Designing a minibinder against an Xcc1710-like domain-containing protein

The target is an Xcc1710-like domain-containing protein from Piscirickettsiaceae, and the sequence used here may be only one domain of it. The binder is a minibinder, a single small chain of 94 residues. Every structure and every outcome below is a computational estimate, not a laboratory measurement.

Target sequence: MKFTEHLNPGVNRIRSYEPNRVRVNQQVISQSCVISQHHLLLDWSVSQLDDLNEQNLSILSDLKPEVLILGTGERQIFPPVTVMQFFIERGISLEVMSNDAACRTYNILTTEDREVVIALIMAPSHD

Starting binder sequence: MIKFKKIEKFYTPALKGYIVAYVYEAKDKKGETPYYELNFFKRKKSGNEPPYSVTVMYENPKGEFELIAKLELDKFNEKKREEVLEEFKKQFLR

Predicted complex (target, then binder):
């Protein structure tokens, strides 16, 4: 029994997370974004859960994820049932967690030969 | 010095699996205190993949993290978890 070195070239990897800042490969992102193995979307205009609507949810479903990870910020917040129903109706598995947990879970799941999309909600600082 | 702490266990319905995180506080060869997170994962049984895997995530003192290693398992129980942790210590800790 031995651990093998894992290299996964050619896919987006999340390298770090801190409140309202994520590093994807060598790019630092300080706004809400959507990340998959092959795509990075910086124009996802969602700064809080209440901003979720059919239009911005369709951006996520159009990537056709097998698993969608929704990071709700610095703590887990369950979205409205209408959001849950949106993905259920489309056969998309939705996982909801804090942004830090989401980033770590994304990296793990990309090693599992699955189509994974992560959406990170980042709110503007008030302090 | 090495500290071993079980952090959390949660289930992910999308993969019919769970993650159990263990945190080590250990010095690397440069005397820095990195930490390692071992995530034990149970797959949906599809294809020819073993049903369990363990991933090693390394986090440096700057908070940057990288998935560095993986172990595939046919079985998972308390005895196997202890064997995996001993192999991790042997392979990644001095």
């Amino acid at each position: 029994m031995k651990f093998t070195e894992h290299l996964n070239p050619g896919v987006n990897r999340i390298r770090s997370y801190e409140p309202n800042r994520v590093r994807v490969n060598q790019q630092v992102i300080s706004q809400s974004c959507v990340i998959s193995q092959h795509h990075l979307l910086l124009d996802w205009s969602v700064s809080q859960l209440d901003d979720l609507n059919e239009q911005n949810l369709s951006i996520l479903s159009d990537l056709k994820p097998e698993v969608l990870i929704l990071g709700t910020g610095e703590r887990q917040i369950f979205p409205p049932v209408t959001v849950m129903q949106f993905f259920i109706e489309r056969g998309i598995s939705l996982e909801v967690m804090s942004n830090d947990a989401a980033c770590r879970t994304y990296n793990i799941l990309t090693t599992e030969d699955r189509e994974v999309v992560i959406a990170l909600i980042m709110a503007p600082s008030h302090d | 010095m090495i500290k071993f702490k079980k952090i959390e266990k949660f289930y992910t319905p999308a993969l019919k699996g769970y993650i159990v995180a263990y945190v080590y506080e250990a010095k690397d060869k440069k005397g820095e205190t990195p930490y390692y997170e071992l995530n034990f994962f149970k797959r949906k049984k599809s294809g020819n993949e073993p049903p369990y895997s363990v991933t090693v995530m390394y986090e440096n003192p700057k908070g940057e993290f990288e998935l560095i290693a993986k172990l595939e398992l046919d079985k998972f129980n308390e005895k196997k978890r202890e064997e995996v942790l001993e192999e991790f210590k042997k392979q990644f800790l001095r």

The site on the target has three kinds of surface. Its N-terminal loop offers Met1, Lys2 and Phe3, which are mostly greasy. Arg15, Arg23 and Arg104 bring positive charge. Around the edge lie the acidic Glu95 and Glu112, with the greasy Ile108 and Leu109 nearby.

The starting binder meets these surfaces with matching chemistry. Its helix sets Val84, Phe88 and Phe92 against target Phe3, while Glu37, Glu59, Glu64 and Glu66 form salt bridges with target arginines. Its strand 5, which includes Phe65 and Lys70, pairs backbone to backbone with the target. This design is the first parent sequence, and each step is compared with the parent of the moment.

Step 1 makes two changes, L15M in a loop and L71F in strand 5. The double variant is a poorer predicted binder, so the parent sequence stays. In the parent, Leu15 rests against target Leu109, and Leu71 against target Met1 and Phe3. The variant's placement is too uncertain to read new contacts from it. One possible reason is that phenylalanine is bulkier than leucine and fits less well beside the N-terminal loop, but the two changes are not separated.

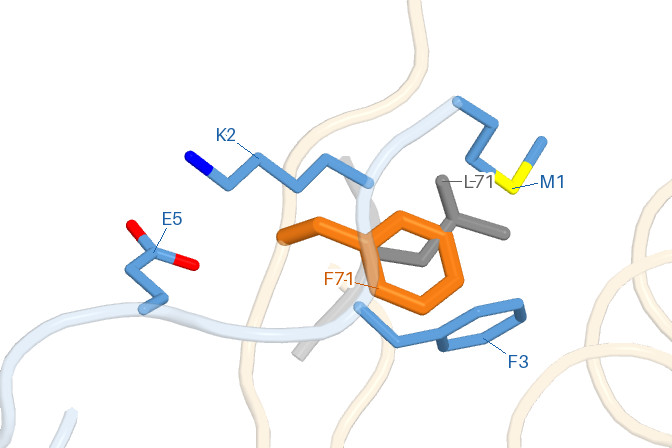
Close-up of L71F near target Met1, Lys2, Phe3 and Glu5, with the old side chain in gray, the new one in orange and the target's residues in blue. Only one of the repeated predictions is pictured each time, with dashes for its possible hydrogen bonds; a bond that most other predictions lack is treated as absent in the text.

Step 2 combines A14M in the loop with E64M in strand 5. Predicted affinity falls by a large margin, and the parent sequence is kept. Ala14 sits against target Val67 and Glu95 and makes a backbone hydrogen bond to Glu95, while Glu64 forms a salt bridge with target Arg23. The new contacts cannot be read reliably. Methionine carries no charge, so losing the salt bridge at position 64 probably contributes.

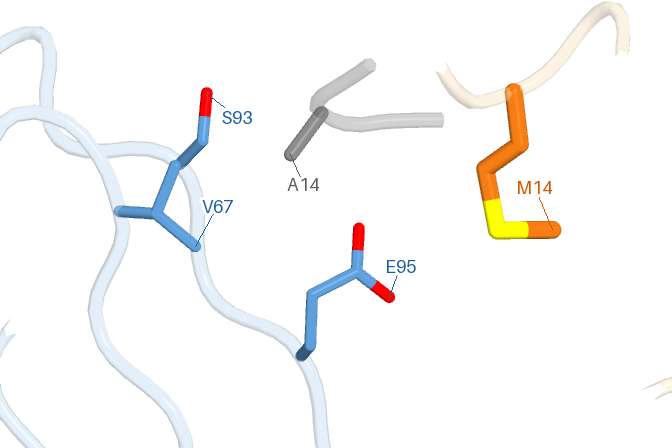
Close-up of A14M, laid onto the earlier design's pose, with target Val67, Ser93 and Glu95.

Step 3 tries G63F and L71P, both in strand 5. The pair is strongly disfavored by the calculation, and the parent sequence does not change. Gly63 only comes near target Arg15 and Ser16, whereas Leu71 lies against Met1 and Phe3. Again the variant has no dependable placement. Proline is a poor fit for most β-strands, so L71P may disturb the strand as well as remove a greasy contact.

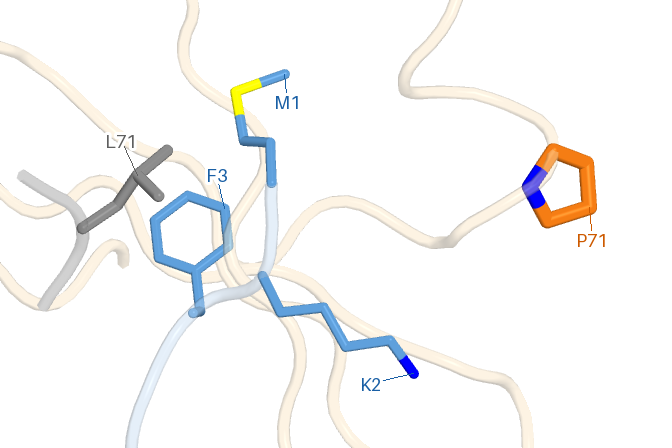
Close-up of L71P, laid onto the earlier design's pose, with target Met1, Lys2 and Phe3.

Step 4 brings together E66R in strand 5 with E83Y and Q91R in the helix. This variant comes out behind in the prediction, and the parent sequence carries on. Glu66 has a salt bridge with target Arg15, Glu83 is merely close to Met1, and the side chain of Gln91 hydrogen-bonds to the backbone of Phe3. What replaces these contacts is unclear. E66R puts a positive charge where a negative one faced an arginine, a likely source of repulsion, though any of the three changes could matter.

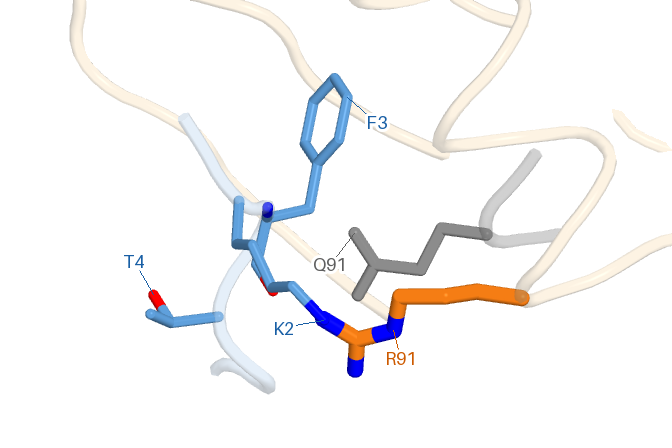
Close-up of Q91R, laid onto the earlier design's pose, with target Lys2, Phe3 and Thr4.

Step 5 stays in the helix with V84I and Q91F. Together they are expected to hurt binding, so the parent sequence holds. Val84 rests against target Met1 and Phe3, and Gln91 both touches Phe3 and hydrogen-bonds to its backbone. The new pose is not settled enough to compare. Phenylalanine's side chain cannot make that hydrogen bond, which may be part of the cost.

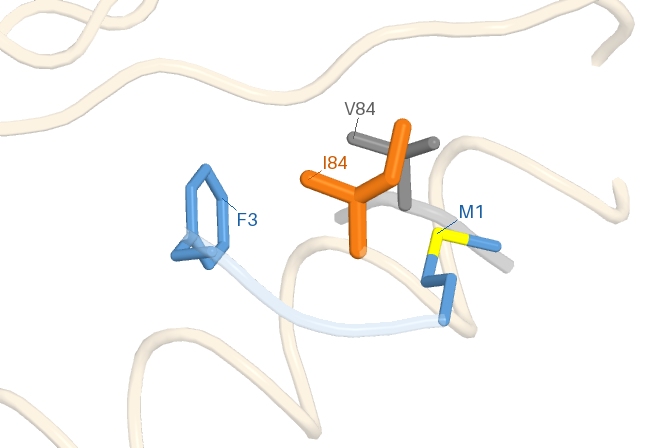
Close-up of V84I with target Met1 and Phe3.

Step 6 pairs L15Y in the loop with F92R near the end of the helix. The result is a much poorer predicted binder, and the parent sequence remains. Leu15 contacts target Leu109, and Phe92 contacts target Phe3. No trustworthy new contacts are available. Arginine puts a charge where two aromatic rings met, which plausibly weakens that greasy contact.

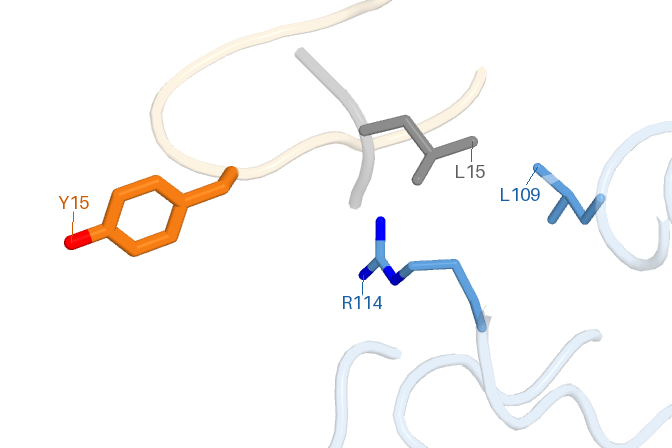
Close-up of L15Y, laid onto the earlier design's pose, with target Leu109 and Arg114.

Step 7 tests L71F again, this time with E87D in the helix. Predicted affinity drops sharply, and the parent sequence is retained. Leu71 touches Met1 and Phe3, and Glu87 lies along Met1, Lys2 and Phe3. The model does not place the variant firmly. Aspartate keeps the charge of glutamate but is shorter, so it may reach the loop less well.

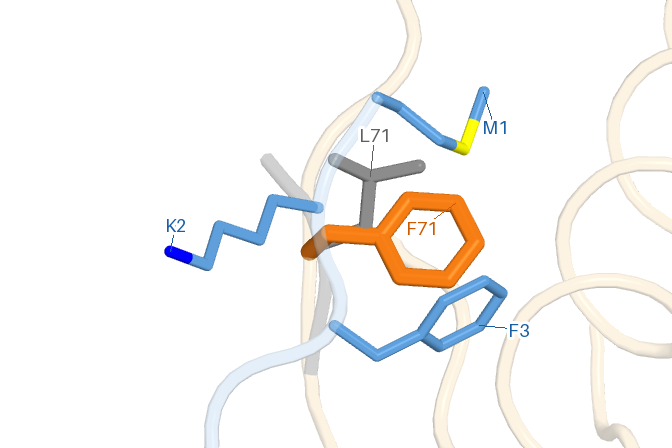
Close-up of L71F with target Met1, Lys2 and Phe3.

Step 8 changes T12I in strand 1 and F65W in strand 5. The double variant is a far better predicted binder and becomes the new parent sequence. Thr12 loses its hydrogen bond to target Glu95, and Ile12 is only loosely near Glu95, Met97 and Thr105. Trp65 keeps the backbone pairing with Arg15 and the contacts with Ile14, Arg15, Ser16 and Arg104, and it adds Cys103. Tryptophan's larger aromatic surface is a reasonable explanation, but T12I came along with it, so the credit cannot be assigned.

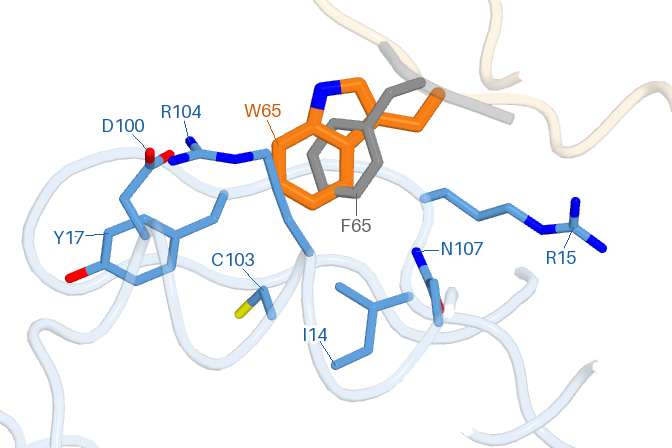
Close-up of F65W with target Ile14, Arg15, Tyr17, Asp100, Cys103, Arg104 and Asn107.

Step 9 introduces N39L in strand 3, S53K in strand 4 and L67H in strand 5. The calculation disfavors the set heavily, so the parent sequence from step 8 stands. Leu39 still sits against target Ile108, as Asn39 did. Lys53 even gains a salt bridge with Glu112 and a hydrogen bond to the backbone of Thr111. In the parent, Leu67 lies against Arg13 and Asn107; His67 keeps Asn107, gains His6 and loses Arg13. Histidine is more polar than leucine and may suit this spot less, but the contacts do not account for so large a fall.

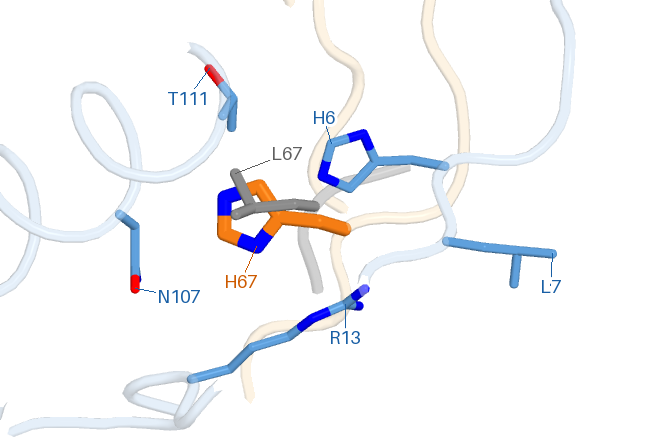
Close-up of L67H with target His6, Leu7, Arg13, Asn107 and Thr111.

Step 10 applies A14V and L67M. The variant ranks behind its parent sequence, which is kept. Val14 gives up both the contact with target Val67 and the backbone hydrogen bond to Glu95, and rests against Ser93 instead. Met67 holds on to Asn107 but not Arg13. Valine is bulkier than alanine, so crowding at position 14 may explain part of the loss.

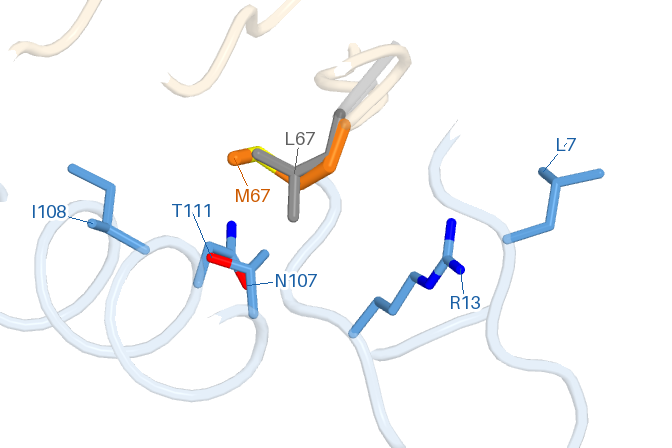
Close-up of L67M with target Leu7, Arg13, Asn107, Ile108 and Thr111.

Step 11 combines K44P in a loop with E87N and F88D in the helix. Predicted affinity falls steeply, and the parent sequence is unchanged. Lys44 lies against target Arg114, Glu87 against Met1 and Phe3, and Phe88 against Phe3. The variant's own contacts cannot be trusted. F88D swaps an aromatic ring for a negative charge beside a greasy residue, a probable contributor.

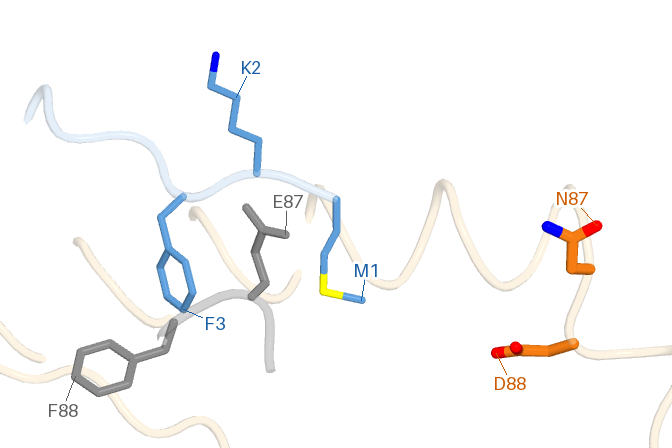
Close-up of E87N and F88D, laid onto the earlier design's pose, with target Met1, Lys2 and Phe3.

Step 12 replaces two prolines, P13K in the loop and P34V in strand 3. This variant comes out ahead in the prediction and is the new parent sequence. Pro13 simply rests against target Glu95. Lys13 keeps that contact, adds a backbone hydrogen bond to Glu95, and reaches the backbone of Leu94 with its side chain. Position 34 has no steady contact with the target before or after. Lysine's positive charge suits a place beside a glutamate, although a share for P34V cannot be excluded.

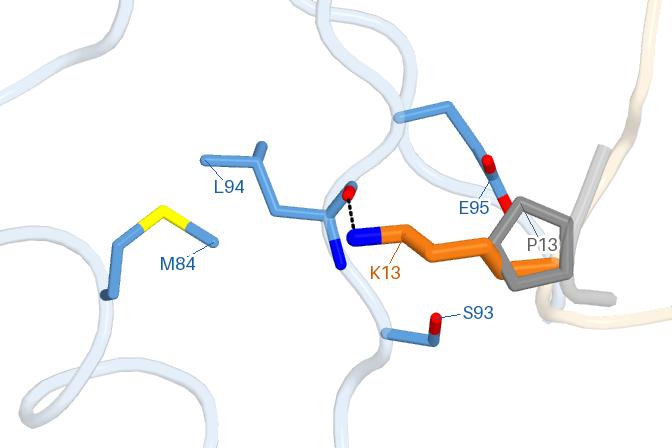
Close-up of P13K with target Met84, Ser93, Leu94 and Glu95.

Step 13 makes three changes, A14R and R43N in loops and A69M in strand 5. The trio is expected to hurt, and the parent sequence from step 12 continues. Arg14 keeps the backbone hydrogen bond to Glu95 and gains contacts with Glu66 and Ser93, but loses Val67. Met69 extends from Phe3 to Thr4 and Glu5. Arg43 had a salt bridge with target Glu112 while sitting near the like-charged Arg114; Asn43 has no steady contact at all. That lost contact may outweigh the gains, though the changes are not separated.

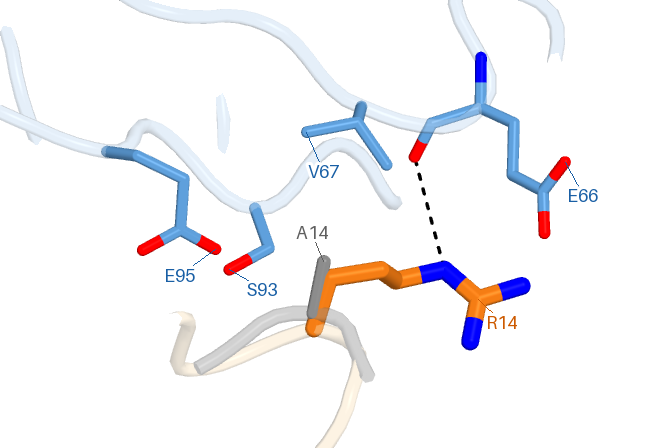
Close-up of A14R with target Glu66, Val67, Ser93 and Glu95.

Step 14 returns to position 43 with R43M, alongside T55A in strand 4 and L73I in strand 5. The variant is a better predicted binder, and it takes over as the parent sequence. Met43 loses the salt bridge but still rests against Glu112, unlike Asn43. Ala55 is only near Ile108 and Thr111, where Thr55 had a firmer contact with Thr111, and position 73 has no steady contact either way. Keeping some contact at position 43 may help, but the contacts do not show which change matters.

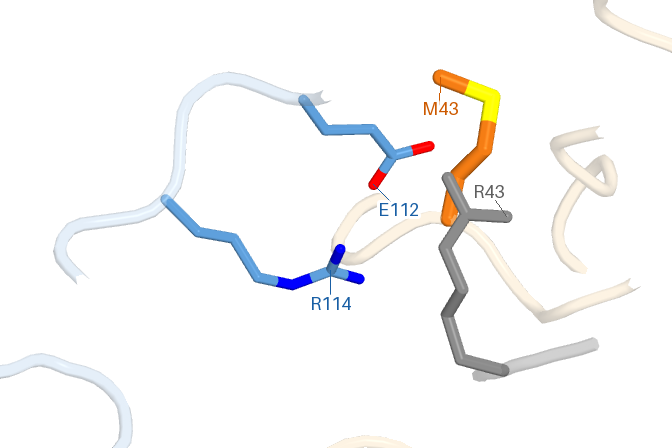
Close-up of R43M, with the old binder laid onto the new pose, and target Glu112 and Arg114.

Step 15 alters strand 5 at three neighboring positions, E66A, K70F and L71W. Predicted affinity falls by a wide margin, so the parent sequence stays in place. Glu66 was only near Arg15, and Ala66 touches nothing steadily. Phe70 keeps the backbone pairing with Thr4 and meets Thr111, but loses Leu7 and the side-chain hydrogen bond to the backbone of Thr111. Trp71 retains Phe3 and drops Met1 and Lys2. Phenylalanine's side chain cannot replace lysine's hydrogen bond, which is one likely cost among several.

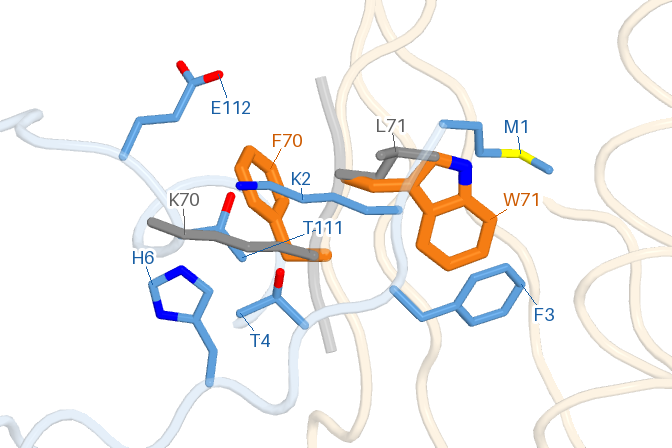
Close-up of K70F and L71W with target Met1, Lys2, Phe3, Thr4, His6, Thr111 and Glu112.

Step 16 joins K70Q in strand 5 with F88N in the helix. The pair is a far poorer predicted binder and is not carried forward. Gln70 pairs through its backbone with Glu5 instead of Thr4, and it loses Leu7 and the hydrogen bond to the backbone of Thr111, though it meets Thr111 itself. Asn88 is merely close to Phe3, where Phe88 made a firm contact. A small polar side chain offers much less greasy surface there, a plausible part of the loss.

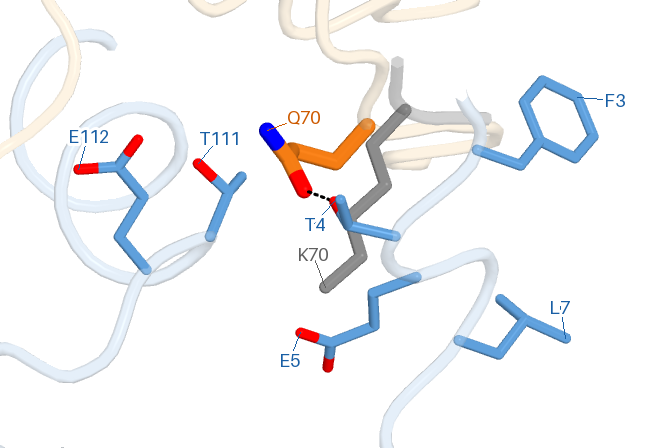
Close-up of K70Q with target Phe3, Thr4, Glu5, Leu7, Thr111 and Glu112.

The overall best is therefore the design from step 14, predicted to bind far better than the starting design. It carries T12I, P13K, P34V, R43M, T55A, F65W and L73I.

Final binder sequence: MIKFKKIEKFYIKALKGYIVAYVYEAKDKKGETVYYELNFFKMKKSGNEPPYSVAVMYENPKGEWELIAKLEIDKFNEKKREEVLEEFKKQFLR

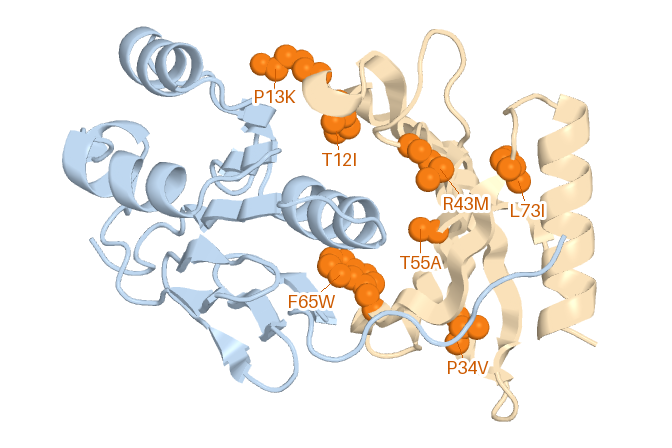
The whole final complex, with the target in pale blue, the binder in pale orange and the side chains that differ from the start shown as orange spheres.

What does this target want from a binder? Around target Phe3, the predictions favor a greasy surface from Leu71, Val84, Phe88 and Phe92, with Gln91 hydrogen-bonding to the loop's backbone. Charged or small polar replacements at 88 and 92 appear only in losing sets, as do phenylalanine, proline and tryptophan at 71. Near the arginines, the modelled interface uses Glu37 and Glu64 for salt bridges and a broad aromatic, Trp65, against Arg15 and Arg104. Beside Glu95, lysine at 13 looks favorable, and Ala14 is best left small, since methionine, valine and arginine there all sit in losing sets. Leu15, Leu67 and Lys70 are also safest unchanged. At 43, methionine is in a winning set and asparagine in a losing one. Since every step mixes changes, these are predicted preferences for whole sets, and single changes would be needed to confirm each position.